# Fitting an antibody to a biotin carrier protein

An aspartate, flanked by a serine and a glutamine and facing positively charged antibody side chains, marks the binding site explored here. The target is the biotin carboxyl carrier protein subunit of acetyl-CoA carboxylase from Bacillales, and the binder is an antibody Fv. All structures and binding outcomes here are computed predictions, not measurements.

Target: MENLTAMMAGSVWKCLVSVGDEISSDQDYVILESMKMEIPHTAPYKCKVVNVFVNEGDFVNEGDSLIQVEKLG

Starting design: VH: QVQLVQSGAEVKKPGASVKVSCKASGYTFTDYGIHWVRQAPGQGLEWMGRIEPLNGIAKYAPRLQDRVTMTRDTSTSTVYMELSSLRSEDTAVYYCARRSPDDDTGLSGFAYWGQGTTVTVSS VL: DVVMTQSPLSLPVTLGQPASISCKSSQSLVYSGGDNSLNWFQQRPGQSPRRLIYKASNLDSGVPDRFSGSGSGTDFTLKISRVEAEDVGVYYCMQALFSPPTFGQGTRLEIK

Predicted complex (target, then binder):
């Protein structure tokens, strides 16, 4: 299991996944908004979402955990 | 090993639609998104969007979202890009592309490209 | 959208000489850990693009080591230490940190 973290500080614009979802590499799981731009956070590999640590509207700092995943495949 | 093989060239009239296919092989089709990038004659590259084969969810470039649709058929390991209401400026080579598994974020570019499909829109 | 600006747009080079291509972004491409979301592609005449560099300075598999990438933030450079005939083509930088991903306008490298 590992945590996927915020690439930079921002507000959670969209949270696109729920616990139990299987997501592919390149699939957006959270989109942050910073400097009026979208910063999509994409899964680096096929995985299953084990936990979601954020809600839409939350502010996060760089390095904050967004979701917890279990690598598949 | 990884291959993306696209459908053949198309000639269309303004106002028509075109549907380009991209067949993937050499990997598990549902593991990776497929992106579409186009290149008008003598011009640069424009990202059009991406589809996730696992769930069929697509994301489109804002400039094109009114006219582009991406779908997939998991039984044939094929994605499709359809562009409607064609204009002469849609004349381009259309590429499908995939990221490499050795990038750690999905922030790196496309390691695998299809051969390209020429679409010509002329009256 | 993040604007990616390349210079020069046309680059005639003598065989065996170095070449340098600049790419500037309208936003910083730095993200967590100090990495940069900057990619370089080569497109030979009549071919699909080929990735050369990812994360500003990492050489893709099978790319000759005469290619190198450098830079951080908004300013990036692709260098070819000794240009060969097979290097003829158009070179593009691309950012993927901000949606949508965007490309530079391209630099055409030619042998003079």
């Amino acid at each position: 299991m590992e945590n996927l973290t915020a690439m930079m500080a921002g507000s959670v614009w969209k949270c696109l996944v729920s616990v139990g979802d299987e997501i592919s590499s390149d699939q957006d799981y959270v989109i942050l908004e910073s400097m009026k731009m979208e910063i999509p956070h994409t899964a680096p590999y096929k995985c299953k979402v084990v936990n979601v640590f954020v809600n839409e509207g939350d502010f996060v700092n760089e390095g904050d955990s967004l979701i917890q995943v279990e690598k598949l495949g | 090993q990884v291959q993306l093989v696209q459908s053949g060239a198309e000639v269309k009239k303004p106002g028509a639609s075109v549907k380009v296919s991209c067949k993937a092989s050499g990997y598990t089709f549902t593991d990776y998104g497929i992106h579409w990038v186009r290149q008008a004659p003598g011009q640069g590259l424009e990202w059009m969007g991406r589809i996730e084969p696992l769930n069929g969810i697509a994301k489109y470039a804002p400039r094109l979202q009114d006219r582009v649709t991406m779908t997939r058929d998991t039984s044939t390991s094929t994605v499709y890009m359809e562009l409607s209401s064609l204009r002469s400026e849609d004349t381009a080579v259309y590429y499908c592309a995939r990221r490499s598994p050795d990038d750690d974020t999905g922030l790196s570019g496309f390691a695998y490209w299809g051969q390209g499909t020429t679409v010509t829109v002329s009256s | 959208d993040v604007v990616m600006t390349q210079s020069p747009l046309s680059l005639p080079v003598t065989l065996g000489q170095p070449a340098s291509i600049s790419c500037k972004s309208s936003q910083s491409l730095v993200y967590s850990g100090g990495d940069n979301s900057l990619n370089w592609f080569q497109q030979r005449p009549g071919q699909s693009p080929r990735r050369l560099i990812y994360k500003a300075s990492n050489l893709d598999s099978g790319v000759p080591d005469r290619f190198s990438g450098s830079g951080s933030g908004t300013d990036f450079t692709l260098k070819i230490s000794r240009v060969e005939a097979e290097d003829v083509g158009v070179y593009y930088c691309m950012q993927a940190l901000f949606s949508p991903p965007t490309f530079g306008q391209g630099t055409r490298l030619e042998i003079k």

H: and L: mark the binder's heavy and light chains, and unprefixed residues belong to the target. Numbering runs sequentially along each chain. Each trial mutates the best design so far, the incumbent, and is compared with it.

## The Ser24–Asp28 stretch and Pro40

H:Glu52 rests against Gln27, while L:Ser99 touches Pro40 and shares a backbone hydrogen bond with Glu38. Would asparagine in place of H:Glu52 and glycine in place of L:Ser99 be a gain or a loss for predicted binding?

A large loss, so the starting design stays. No reliable complex emerges to show which mutation is responsible.

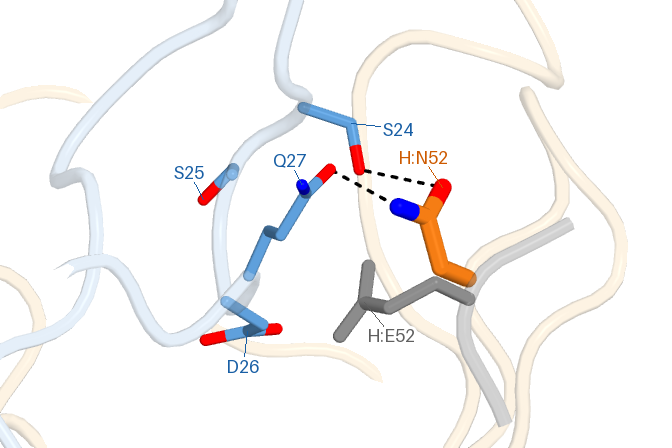
Asparagine in place of H:Glu52 near Ser24 and Gln27, with the old side chain gray, the new one orange and target residues blue. In every panel, a dashed line is a polar contact in that particular model; the text goes by what most predictions agree on, which may be fewer bonds.

H:Arg99 forms a salt bridge with Asp26, and H:Leu107 lies against Met7. Do lysine in place of H:Arg99 and histidine in place of H:Leu107 compromise predicted recognition?

No, it improves, and both mutations carry forward. Lysine keeps the salt bridge, while histidine still touches Met7 and adds a hydrogen bond to the Pro40 backbone. That bond may help, although neither mutation is tested alone.

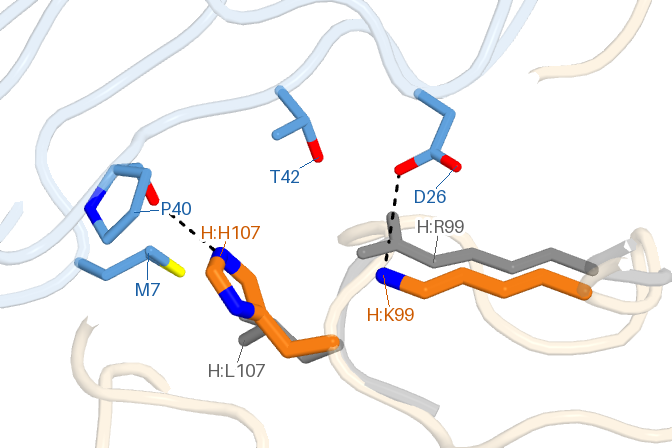
Histidine in place of H:Leu107 and lysine in place of H:Arg99, with Met7, Asp26 and Pro40.

## Around Ile23, Ser24 and Thr42

H:Glu52 now hydrogen-bonds to Ser24 and sits near the like-charged Asp26. H:Leu54 touches Ile23, Ser24 and Lys46, L:Tyr31 meets Met7, and L:Ser99 holds Glu38 and Pro40. Do histidine in place of H:Glu52, tyrosine in place of H:Leu54, serine in place of L:Tyr31 and lysine in place of L:Ser99 push predicted affinity up or down?

Far down, and the incumbent stands. The binder cannot be placed with confidence, perhaps because contacts on both chains are disturbed at once.

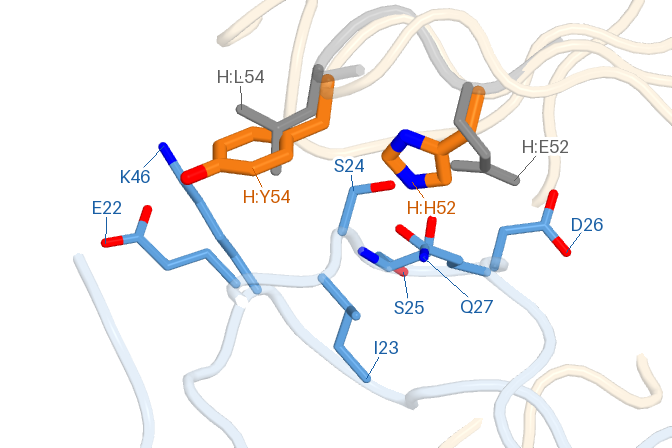
Tyrosine in place of H:Leu54 and histidine in place of H:Glu52, laid onto the earlier pose near Ile23, Ser24 and Gln27.

H:Leu54 lies beside Ile23, Ser24 and Lys46, H:Gly106 grazes Asp26 and Thr42, and H:His107 contacts Met7 and Pro40. What do valine in place of H:Leu54, serine in place of H:Gly106 and isoleucine in place of H:His107 do to modelled binding?

They leave it about the same and are not kept. The shorter valine only brushes the target, isoleucine keeps Met7 but loses Pro40, and H:Lys99 trades its salt bridge for a hydrogen bond to Ser25. Serine's new backbone hydrogen bond to Thr42 may offset the losses.

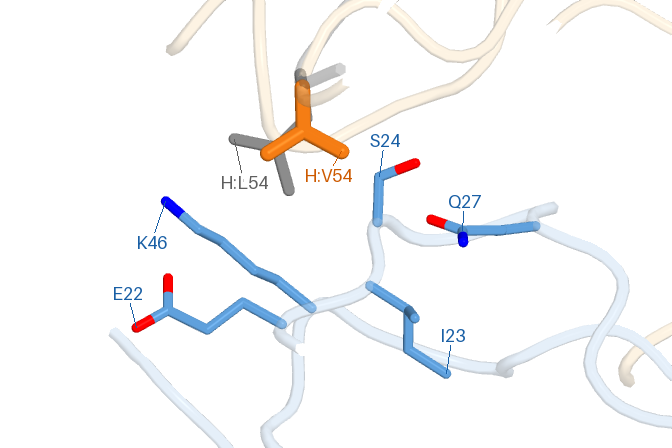
Valine in place of H:Leu54, with Ile23, Ser24, Gln27 and Lys46.

H:Thr30 skims Ser24 and Lys46, H:Glu52 contacts Ser24 and Gln27, and H:Thr105 makes a backbone hydrogen bond to Thr42. Take glutamine in place of H:Thr30, tyrosine in place of H:Glu52 and asparagine in place of H:Thr105: gain, loss or wash?

A predicted wash, so the incumbent remains. Glutamine hardly reaches the target, and asparagine preserves the backbone bond. Tyrosine bonds to the backbones of Asp26 and Asp28, which may make up for releasing Ser24.

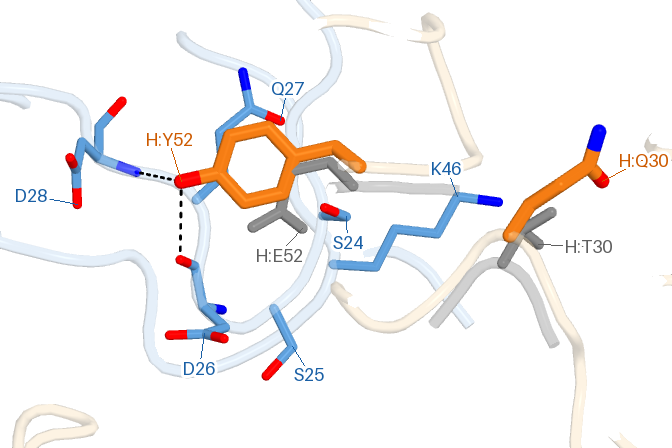
Tyrosine in place of H:Glu52 and glutamine in place of H:Thr30, with Ser24, Asp26, Asp28 and Lys46.

H:Glu52 still bonds to Ser24 close to Asp26, H:Gly106 grazes Thr42, and L:Tyr31 leans on Met7. Would aspartate in place of H:Glu52, glutamine in place of H:Gly106 and phenylalanine in place of L:Tyr31 be a gain or a loss?

A predicted gain, and all three are adopted. The shorter aspartate keeps Ser24 and Gln27 without crowding Asp26, plausibly easing repulsion. Glutamine packs against Thr42 and bonds to its backbone, phenylalanine retains Met7, and H:Lys59 gains a salt bridge with Glu38. The credit cannot be divided among them.

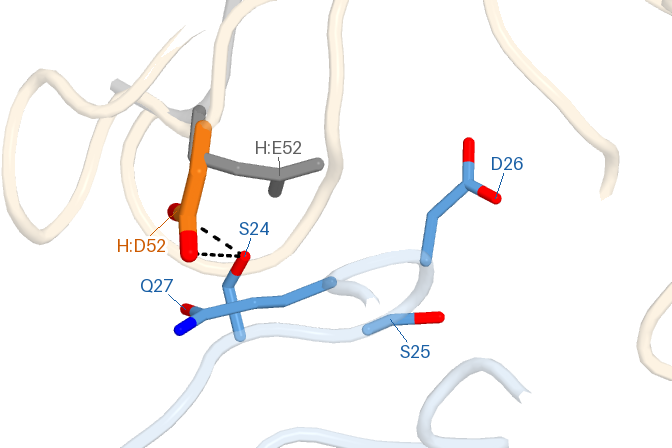
Aspartate in place of H:Glu52, with Ser24, Asp26 and Gln27.

## Asp26, Asp28 and Lys46

H:Arg50 pairs with Asp28 and bonds to the Asp26 backbone, H:Lys99 pairs with Asp26, and L:Gln27 brushes Met35. Do histidine in place of H:Arg50, histidine in place of H:Lys99 and lysine in place of L:Gln27 compromise predicted recognition?

Yes, severely, and they are discarded. No dependable pose results. Histidine is shorter than either residue it replaces and mostly neutral, so it probably serves these aspartates poorly.

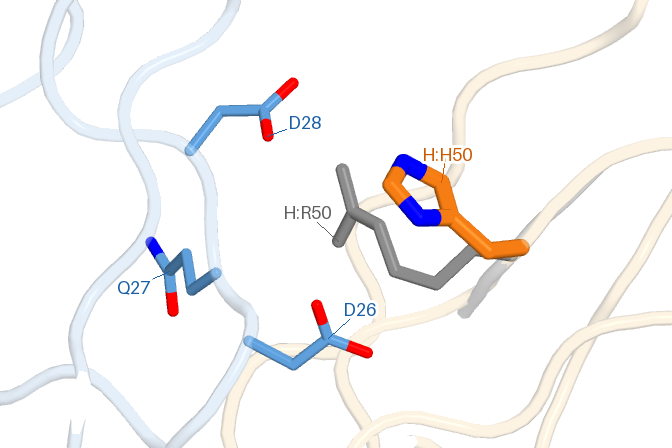
Histidine in place of H:Arg50, laid onto the earlier pose beside Asp26, Gln27 and Asp28.

H:Thr30 hydrogen-bonds to Lys46, H:Gln106 holds Thr42, and L:Phe98 covers Met35, Met37 and Ile39. Do aspartate in place of H:Thr30, tyrosine in place of H:Gln106 and leucine in place of L:Phe98 move computed affinity up or down?

Down, so none is kept. Aspartate forms a salt bridge with Lys46, and tyrosine reaches Met7 and Tyr29 but loses the Thr42 backbone bond. Leucine retains only Met37, and H:Lys59 releases Glu38. The losses apparently outweigh the additions.

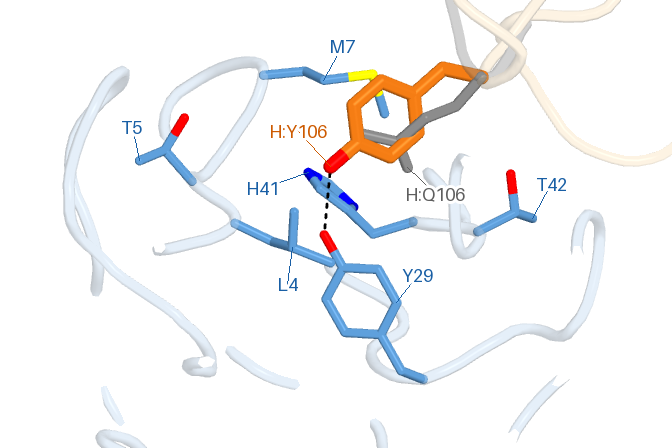
Tyrosine in place of H:Gln106, with Met7, Tyr29 and Thr42.

H:Gly33 bonds backbone to backbone with Ser25, H:Asp52 contacts Ser24 and Gln27, and L:Val30 skims Met8. What do arginine in place of H:Gly33, asparagine in place of H:Asp52 and methionine in place of L:Val30 do to predicted binding?

They impair it greatly, and the incumbent holds. Arginine pairs with Asp28, but H:Lys59 loses that partner and the Ser25 bond disappears. Asparagine bonds to Gln27 instead of Ser24, while methionine remains peripheral. A bulky replacement for glycine may upset the close backbone fit.

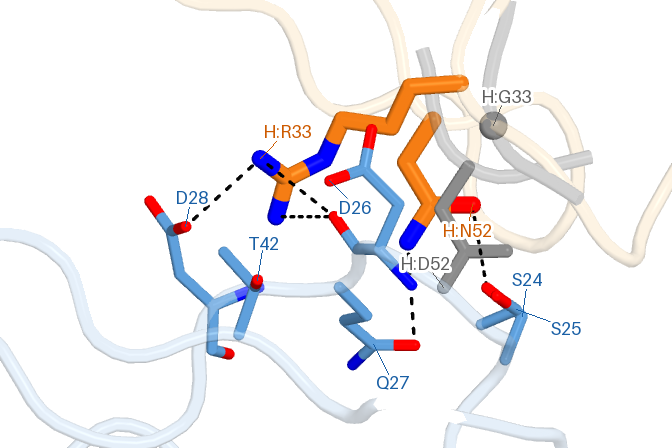
Arginine in place of H:Gly33 and asparagine in place of H:Asp52, with Ser24 through Asp28.

H:Asp31 pairs with Lys46 and bonds to the Ser25 backbone, while H:Gln106 holds Thr42. Consider glutamine in place of H:Asp31 and histidine in place of H:Gln106: gain, loss or wash?

A predicted loss, and both are dropped. Histidine reproduces the Thr42 contacts, and glutamine keeps the Ser25 bond but merely touches Lys46. The missing salt bridge is the likelier cause.

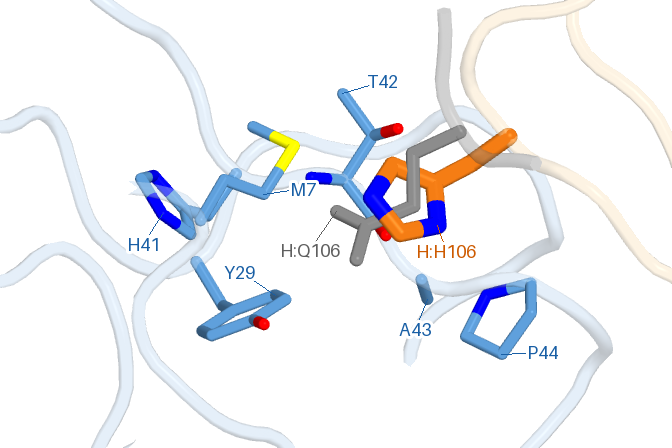
Histidine in place of H:Gln106, with Met7, Tyr29 and Thr42.

## The two serines and Met7

H:Tyr32 rests on Ser25, and H:Asp52 contacts Ser24 and Gln27. Would phenylalanine in place of H:Tyr32 and arginine in place of H:Asp52 be a gain or a loss for modelled binding?

A large loss, with no trustworthy complex, so the incumbent stays. Arginine's length and reversed charge seem more disruptive than removing a hydroxyl, though the trial does not separate the mutations.

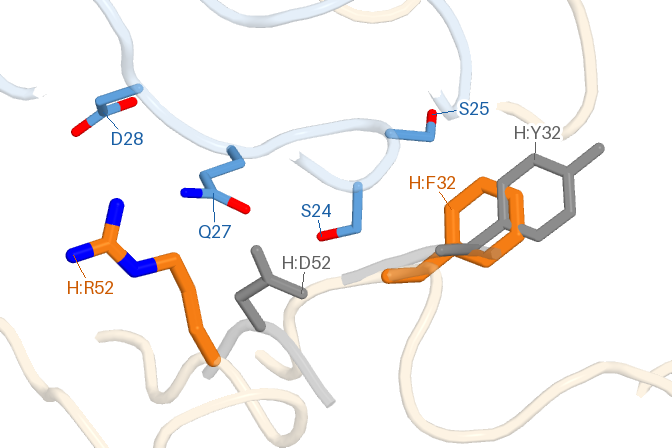
Arginine in place of H:Asp52 and phenylalanine in place of H:Tyr32, with Ser24, Ser25 and Gln27.

H:Asp52 bonds to Ser24, while H:His107 and L:Phe31 touch Met7. Do asparagine in place of H:Asp52, leucine in place of H:His107 and tyrosine in place of L:Phe31 compromise predicted recognition?

Yes, and the variant is set aside. Asparagine bonds to Ser24 and Gln27, and leucine and tyrosine both meet Met7, so the contacts do not explain the decline.

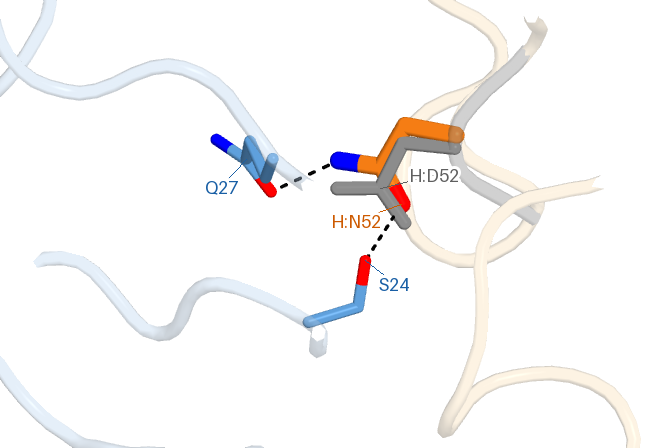
Asparagine in place of H:Asp52, with Ser24 and Gln27.

H:His107 and L:Phe31 lie against Met7, whereas H:Phe110 and L:Asp35 have no lasting target contact. Do leucine in place of H:His107, methionine in place of H:Phe110, tyrosine in place of L:Phe31 and glycine in place of L:Asp35 push predicted affinity up or down?

Far up, and all four carry forward. Leucine and tyrosine keep Met7, while methionine and glycine stay off the target. H:Gln106 gains hydrogen bonds to Tyr29 and the Thr5 backbone, and H:Asn55 bonds to the Glu22 backbone, although H:Lys99 loses its salt bridge. Since the previous trial includes the same leucine and tyrosine, the benefit may come indirectly from H:Met110 or L:Gly35 resettling the loops.

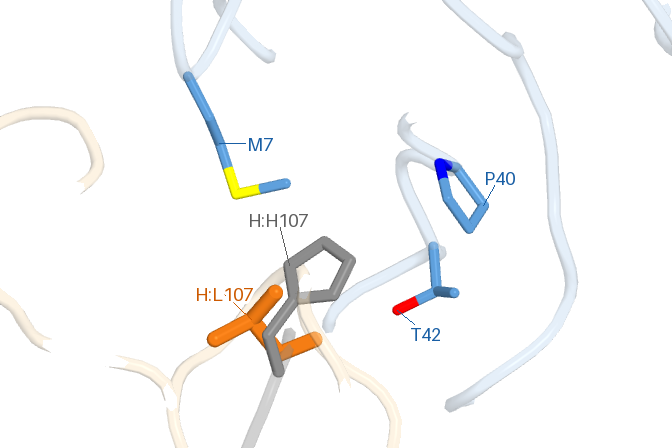
Leucine in place of H:His107, with Met7, Pro40 and Thr42.

## From Glu22 to Gln27

H:Tyr32 and H:Gly33 hold Ser25, H:Asp52 bonds to Ser24's side chain and backbone, and H:Asn55 bonds to Glu22. What do valine in place of H:Tyr32, asparagine in place of H:Gly33, serine in place of H:Asp52 and aspartate in place of H:Asn55 do to computed binding?

They weaken it sharply and are rejected. Valine still touches Ser25 and serine still bonds to Ser24, but asparagine turns to Asp26 and aspartate to Gln27. Losing bonds to the backbones of Glu22, Ser24 and Ser25 probably loosens this edge.

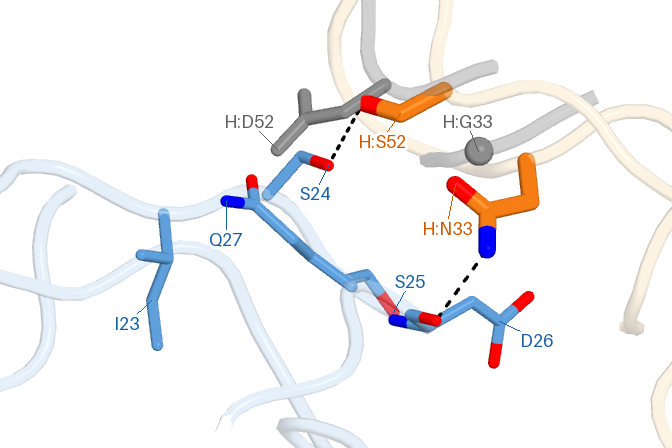
Asparagine in place of H:Gly33 and serine in place of H:Asp52, with Ser24, Ser25 and Asp26.

H:Tyr32 meets Ser25, H:Asn55 bonds to Glu22, H:Lys99 touches Asp26, and H:Ser108 hydrogen-bonds to that aspartate. Try leucine in place of H:Tyr32, isoleucine in place of H:Asn55, threonine in place of H:Lys99 and histidine in place of H:Ser108: gain, loss or wash?

A large predicted loss, leaving the incumbent unchanged. Without a credible pose the cause is uncertain, but disturbing the polar partners of Glu22 and Asp26 may contribute.

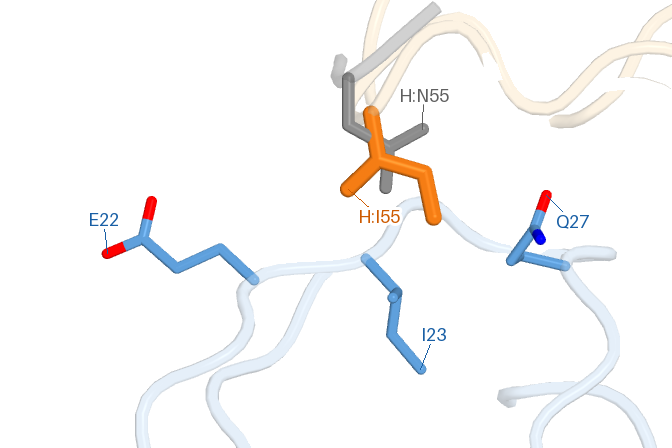
Isoleucine in place of H:Asn55, laid onto the earlier pose near Glu22, Ile23 and Gln27.

## The whole interface

The best design comes from the thirteenth trial and is predicted to bind far better than the start. It carries H:Asp52, H:Lys99, H:Gln106, H:Met110 and L:Gly35, with H:Leu107 and L:Tyr31 restored.

Final design: VH: QVQLVQSGAEVKKPGASVKVSCKASGYTFTDYGIHWVRQAPGQGLEWMGRIDPLNGIAKYAPRLQDRVTMTRDTSTSTVYMELSSLRSEDTAVYYCARKSPDDDTQLSGMAYWGQGTTVTVSS VL: DVVMTQSPLSLPVTLGQPASISCKSSQSLVYSGGGNSLNWFQQRPGQSPRRLIYKASNLDSGVPDRFSGSGSGTDFTLKISRVEAEDVGVYYCMQALFSPPTFGQGTRLEIK

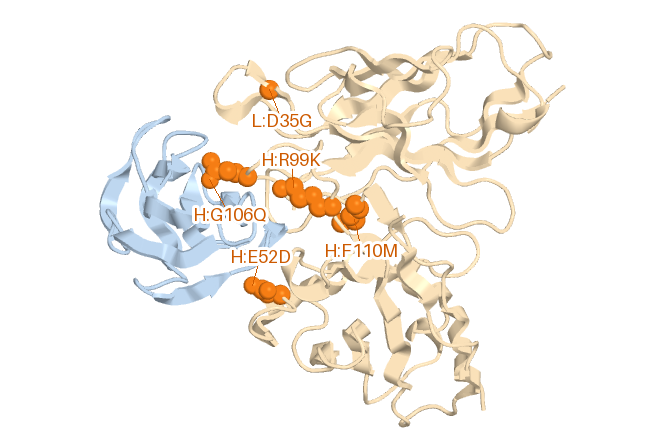
The final complex, with the target pale blue, the binder pale orange and side chains that differ from the start as orange spheres.

The predictions favor a close polar fit along Glu22 through Asp28. That means tiny H:Gly33 against Ser25, short acidic H:Asp52 at Ser24, hydrogen bonds from H:Asn55 to Glu22 and from H:His35 and H:Ser108 to Asp26, and positive H:Arg50, H:Lys59 and H:Lys99 around the aspartates. Acidic H:Asp31 suits Lys46, and the long polar H:Gln106 links Thr5, Tyr29 and Thr42.

For the methionines they favor hydrophobic cover, with H:Leu107 and aromatic L:Tyr31 on Met7 and L:Phe98 on Met37 and Ile39, alongside backbone bonds from L:Ser32 to Met7 and L:Ser99 to Glu38. They disfavor variants that enlarge H:Gly33, neutralize H:Asp31, replace H:Asp52, shrink L:Phe98 or strip positive charge from beside the aspartates, although each warning rests on mutations tested in combination.